Tuning a minibinder against a UbiK family protein

The target was an accessory factor UbiK family protein from Cyanobacteriota, or possibly one domain of it: MTSPTDTATPQVSIEEITELITEFEKYRERLMRETLDAAKKAKMSKKETMARLEPELAQIEAALTQLRAQLATLVPETAADAS

The starting design was a minibinder of 85 residues: SLRRRREERLTRRAIRLANNAIAIMRTVPDATLVRLLFRVMMVAAAEIPDPRIRREVERRLEEAHAEGMVRLRRKAAATGEPPPQ

Predicted complex (target, then binder):
Amino acid sequence: MTSPTDTATPQVSIEEITELITEFEKYRERLMRETLDAAKKAKMSKKETMARLEPELAQIEAALTQLRAQLATLVPETAADAS
Amino acid sequence: SLRRRREERLTRRAIRLANNAIAIMRTVPDATLVRLLFRVMMVAAAEIPDPRIRREVERRLEEAHAEGMVRLRRKAAATGEPPPQ
């Protein structure tokens, strides 16, 4: 029995991180769709709506970048496919 | 019924996703990711048809979120960093 994960880092599998990335992507799409639909019903400017969404979208992009970077650290063998 | 089997599969998937997110919330050093995991998973949990299961999953997510924010707030205080909001 060997345990290569000896750091105080997250103990999450590749499959688990991949599923979470997918859920974040779905959440981003839903957020955009629902917010634009609500703004249309309220007769709010699309430009102002996108400007208000931008900070939250940036947070989602930063989280996705973080999750994808974590995923990359878990798959050192996939880097060999780039030969 | 087909509807019942589909609902059971959706429920099991949502529970598994919530458990994964909870595990990440406990270890992640970034408050923004803790908050986003919580919000994303609460939307997914809202899709659970059984209200007893839905409430239990939501409670667990709320608990993990609160614990994660307390931990990161304490960590920021210990390192002299600004507290997360």

The site lay mainly on two helical stretches of the target. Leu20, Phe24, Tyr27, Ile60 and Ala63 formed a largely hydrophobic surface, bordered by the acidic Glu16, Glu19, Glu23 and Glu56, and the binder met it with its first two helices. All structures and outcomes here were computed rather than measured, so every statement about binding is a prediction. Each trial changed the running best and was compared with it.

Trial 1 was Leu36Asn, in the binder's second helix, where the leucine rested against the target's Phe24, Gln59 and Ile60. The mutation made predicted binding weaker. No reliable pose emerged, but a polar amide was probably a poor substitute for leucine between two hydrophobic side chains.

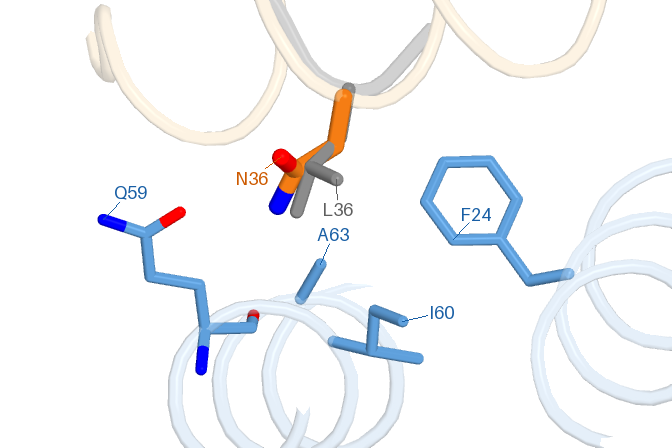
Leu36Asn laid onto the earlier design's pose, with the old side chain gray, the new one orange and the target's Phe24, Gln59, Ile60 and Ala63 blue. Dashes in these pictures mark polar contacts in a single prediction; the discussion ignores those that don't recur across predictions.

Trial 2, Val40Tyr, moved one turn along that helix to a valine lying against the target's Glu23, Phe24 and Tyr27. For this variant, predicted binding deteriorated sharply. Its placement was uncertain, though a plausible explanation is that the ring could not fit where a compact valine had sat.

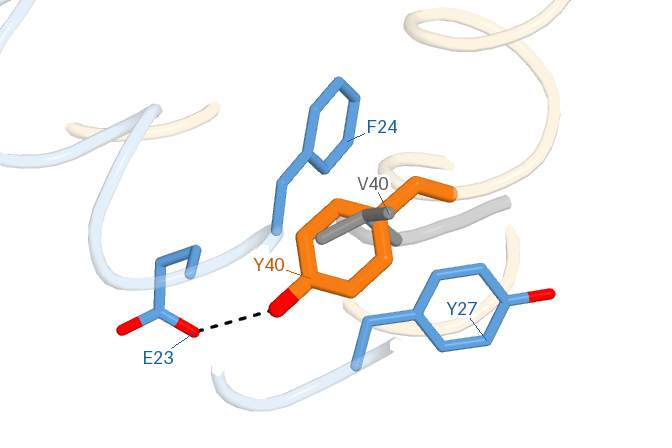
Val40Tyr beside the target's Glu23, Phe24 and Tyr27.

Trial 3 replaced the same valine with a flexible side chain, as Val40Met. My read of the prediction: probably a large loss in affinity, again without a dependable pose. Since methionine is hydrophobic too, the two substitutions together suggested that size and shape mattered here.

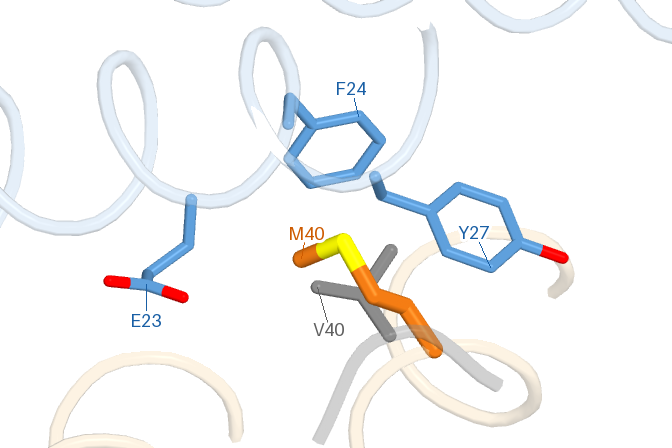
Val40Met beside the target's Glu23, Phe24 and Tyr27.

Trial 4 was Arg13Tyr/Arg39Trp. In the binder's first helix, Arg13 formed a salt bridge with the target's Glu23 while sitting near its like-charged Lys26; in the second, Arg39 paired with the target's Glu56. The double mutation was predicted to worsen binding greatly and gave no trustworthy pose. Lost charge pairs or added aromatic bulk could have been responsible, at either position.

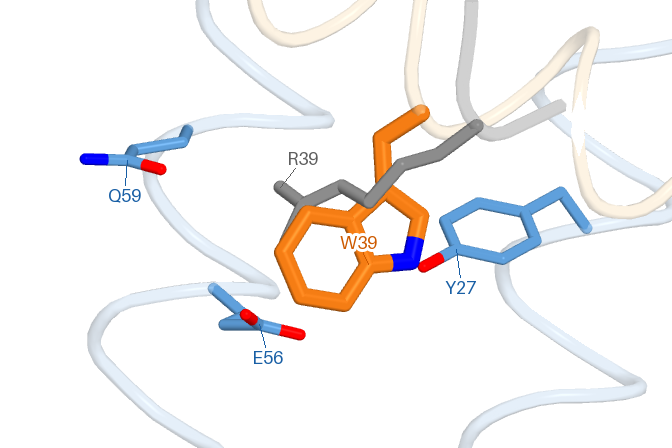
Arg39Trp with the target's Tyr27, Glu56 and Gln59.

Trial 5, Arg16Ala, shortened a first-helix arginine that formed a salt bridge with the target's Glu19. This made modelled binding much weaker. The complex was too uncertain to inspect, but this version of the binder may have relied on that charge pair.

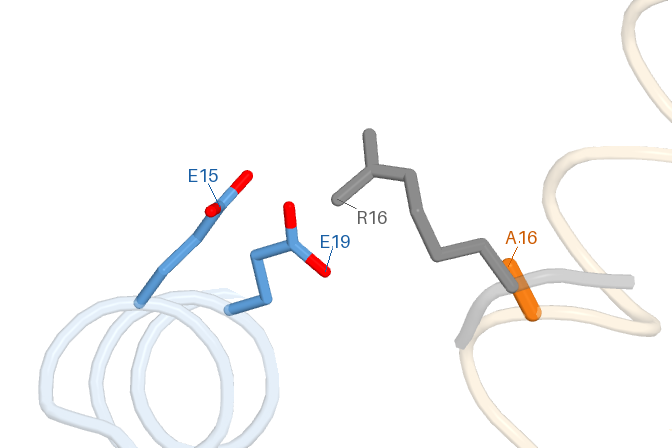
Arg16Ala with the target's Glu15 and Glu19.

Trial 6 was Thr27Tyr, late in the first helix, where the threonine only grazed the target's Pro10. For this variant, computed binding deteriorated badly, and no clear pose emerged. So slight an original contact did not explain the loss, although there may have been too little room for a ring.

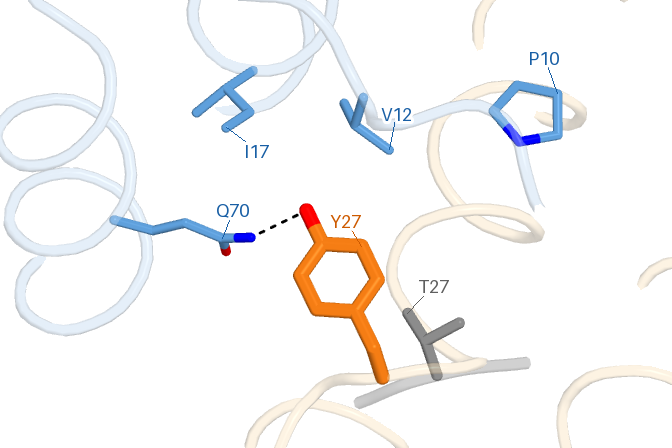
Thr27Tyr near the target's Pro10, Val12, Ile17 and Gln70.

Trial 7, Leu17Ala, trimmed a first-helix leucine that leaned on the target's Glu19 and Glu23. The prediction pointed to a gain in affinity, and the variant became the running best. Ala17 touched the target's Glu19 and Leu20. The binder's Arg16 also gained packing against Glu19, and its Ala21 against Leu20, while its Leu33 lost touch with the target's Ala63. Removing a bulky, oily group from between two acids probably let the helix settle closer.

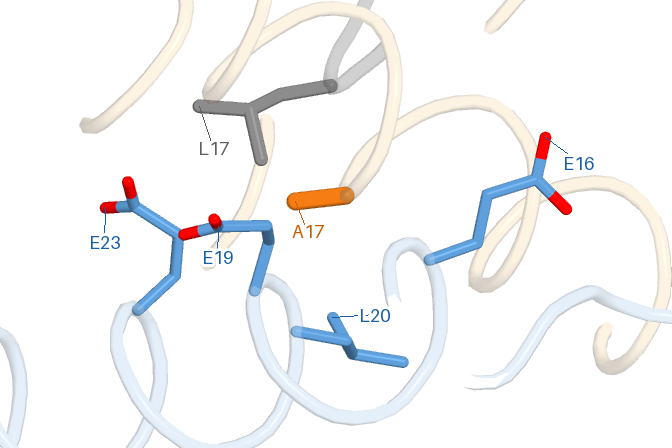
Leu17Ala among the target's Glu16, Glu19, Leu20 and Glu23.

Trial 8 brought Val43Leu to the second helix, where the valine met the target's Tyr27. This addition of a single carbon was predicted to worsen binding severely. With no reliable pose, I can only infer that leucine's longer reach fitted poorly against the ring.

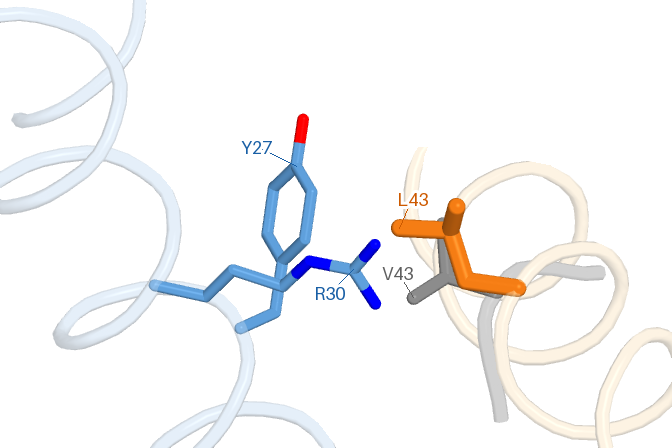
Val43Leu next to the target's Tyr27 and Arg30.

Trial 9 was Met41Leu, at a second-helix methionine lying across the target's Leu20 and Glu23. The swap made predicted binding far weaker and left the pose unresolved. Methionine is slender and flexible, and a branched side chain may have been unable to follow the same path.

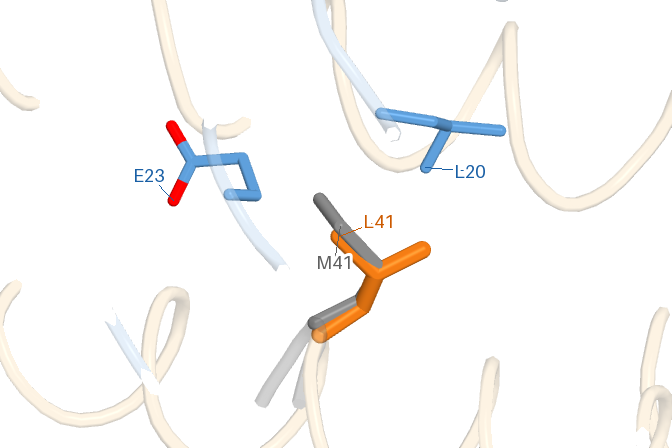
Met41Leu next to the target's Leu20 and Glu23.

Trial 10 combined Thr27Phe/Val43Gln. The binder's Thr27 had no consistent partner by then, while Val43 still rested on the target's Tyr27. For this pair, modelled binding deteriorated steeply, with no convincing pose. Both positions had already responded badly to larger residues, so either mutation could have done the damage.

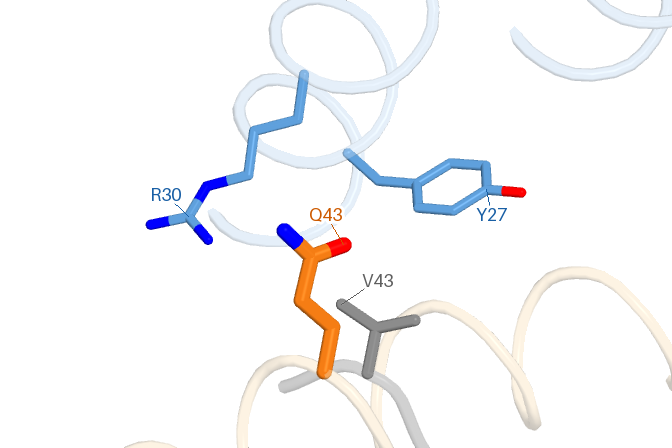
Val43Gln next to the target's Tyr27 and Arg30.

Trial 11 was Asn20Asp/Ala44His. The first-helix Asn20 touched the target's Val12, Glu16, Ile17 and Leu20, and the second-helix Ala44 touched its Glu23. My read of the computed result: probably a large loss in affinity. The binder could not be placed with confidence. A negative charge near Glu16 and a ring in place of a methyl group were both possible causes.

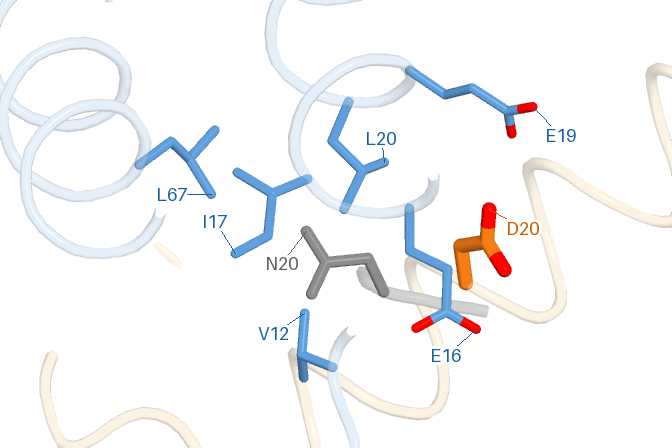
Asn20Asp among the target's Val12, Glu16, Ile17, Glu19, Leu20 and Leu67.

Trial 12 was Arg16Ala/Arg39Asp. The binder's Arg16 lay against the target's Glu16 and Glu19, forming a salt bridge with the latter, while Arg39 lay against the target's Tyr27 and paired with its Glu56. This combination was predicted to improve binding, and both mutations joined Leu17Ala in the running best.

Ala16 still touched both glutamates, Asp39 only brushed Tyr27, and the binder's Leu33 regained the target's Ala63. These contacts did not readily explain why giving up the salt bridges helped. Arg16Ala alone had been very costly with Leu17 present, so its effect may have depended on Ala17, on Asp39 or on both. Neither new mutation could be credited separately.

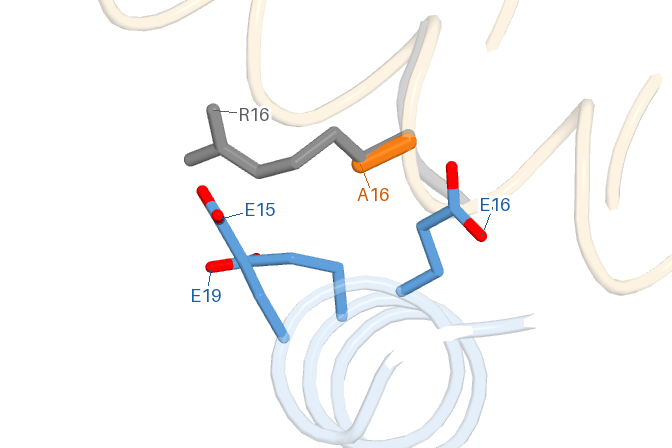
Arg16Ala with the target's Glu15, Glu16 and Glu19.

Trial 13 was Asn20Asp/Ala44Leu. The binder's Asn20 now met the target's Glu16, Ile17 and Leu20, and Ala44 still met its Glu23. The pair made predicted binding essentially no different, and it was not kept. Asp20 touched Glu16 and Leu20, close to the like charges of the target's Glu16 and Glu19, while Leu44 reached the target's Tyr27.

The pose also shifted. The binder's Arg13 left the target's Glu19 for a salt bridge with Glu23, near Lys26; its Ala17 picked up Glu23 too, and its Ala16 lost both glutamates. Gains and losses may simply have cancelled.

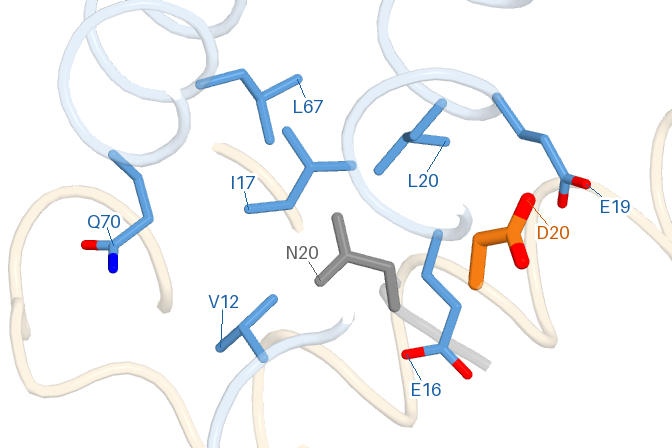
Asn20Asp with nearby target residues, including Glu16, Ile17, Glu19 and Leu20.

Trial 14, Asn20Ile/Ala44Asn, changed the same two residues from the same starting contacts. For this variant, expected binding deteriorated heavily, and no dependable pose was found. A branched isoleucine might have crowded the first helix, or asparagine might have sat poorly by the target's Glu23; the trial could not separate them.

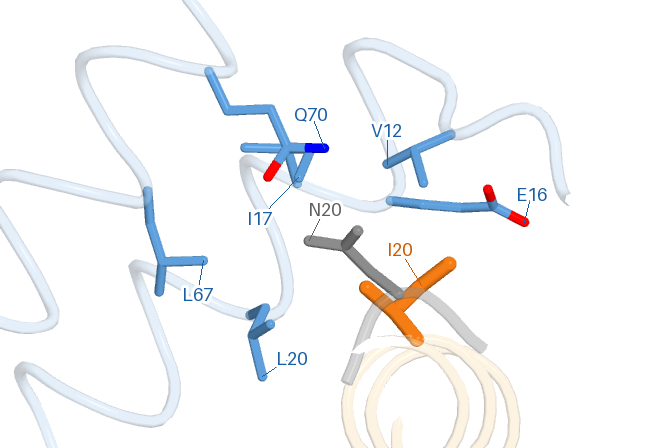
Asn20Ile among the target's Val12, Glu16, Ile17, Leu20, Leu67 and Gln70.

Trial 15 was Asn20Ala alone, removing the amide beside the target's Glu16, Ile17 and Leu20. My read of the prediction: probably a gain in affinity, and the mutation entered the running best. Ala20 kept the contacts with Glu16 and Leu20. Elsewhere, the binder's Ile24 gained the target's Gln70, while its Val43 lost the target's Arg30. Alanine favors a helix and has no polar side chain to strip of water, and either property could have helped.

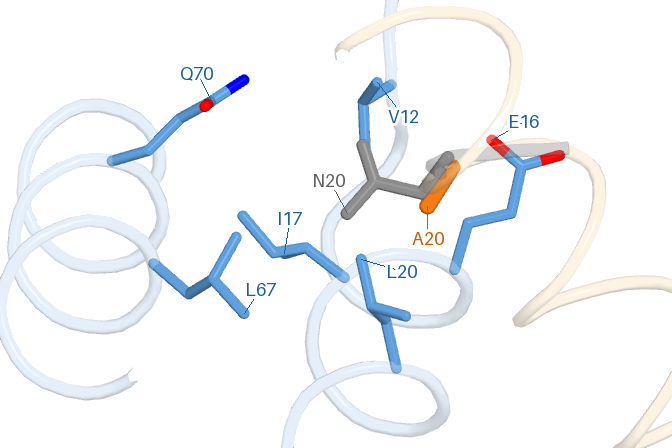
Asn20Ala among the target's Val12, Glu16, Ile17, Leu20, Leu67 and Gln70.

Trial 16, Asp39Glu, lengthened a second-helix acid that hardly reached the target's Tyr27. The mutation was predicted to leave binding about where it was, so Asp39 stayed. Glu39 likewise only skimmed the ring, although the binder's Leu33 added a contact with the target's Gln66. Both acids seemed too peripheral for their length to matter.

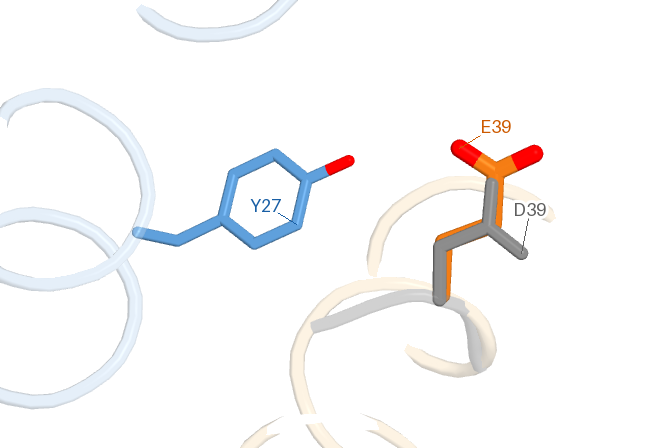
Asp39Glu beside the target's Tyr27.

The overall best came from trial 15 and carried Arg16Ala/Leu17Ala/Asn20Ala/Arg39Asp. It had a confidently modelled interface and far better predicted binding than the start.

Its sequence was: SLRRRREERLTRRAIAAANAAIAIMRTVPDATLVRLLFDVMMVAAAEIPDPRIRREVERRLEEAHAEGMVRLRRKAAATGEPPPQ

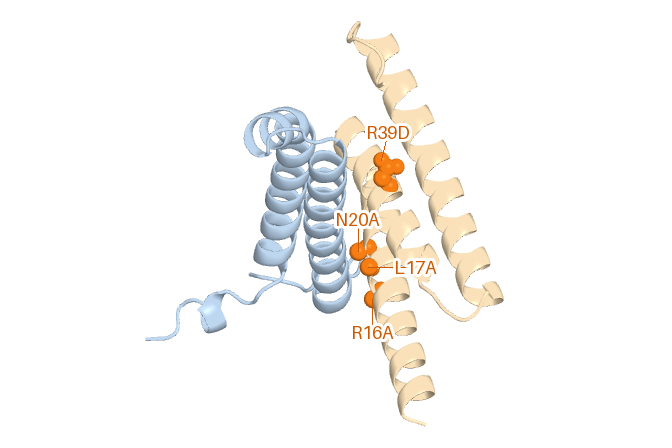
The final complex, with the target pale blue, the binder pale orange and the side chains that differ from the start as orange spheres.

On the binder's first helix, the predictions favored a low, smooth face. Alanines at 16, 17, 20 and 21 lay against the target's Glu16, Glu19 and Leu20, with the binder's Asn19 hydrogen bonding to Glu16 and its Arg13 and Ile24 making contact at either end. Alanine helped as a single mutation at 17 and 20, whereas at 16 it was favored only in the company of Ala17 and Asp39. Acidic as the site was, the best design needed no modelled salt bridge to it.

On the second helix, the predictions favored keeping closely fitted hydrophobic residues: Leu36 against the target's Phe24 and Ile60, Val40 against its Phe24 and Tyr27, Met41 across its Leu20 and Glu23, and Val43 on its Tyr27. The binder's Thr32, Leu33 and Leu37 extended that surface but were never varied. Either acid served at binder position 39, and alanine remained the safest choice at 44, which was changed only in pairs. The things to avoid in the binder were a polar residue at 36, larger residues at 40 or 43, a branched leucine at 41 and an aromatic ring at 27.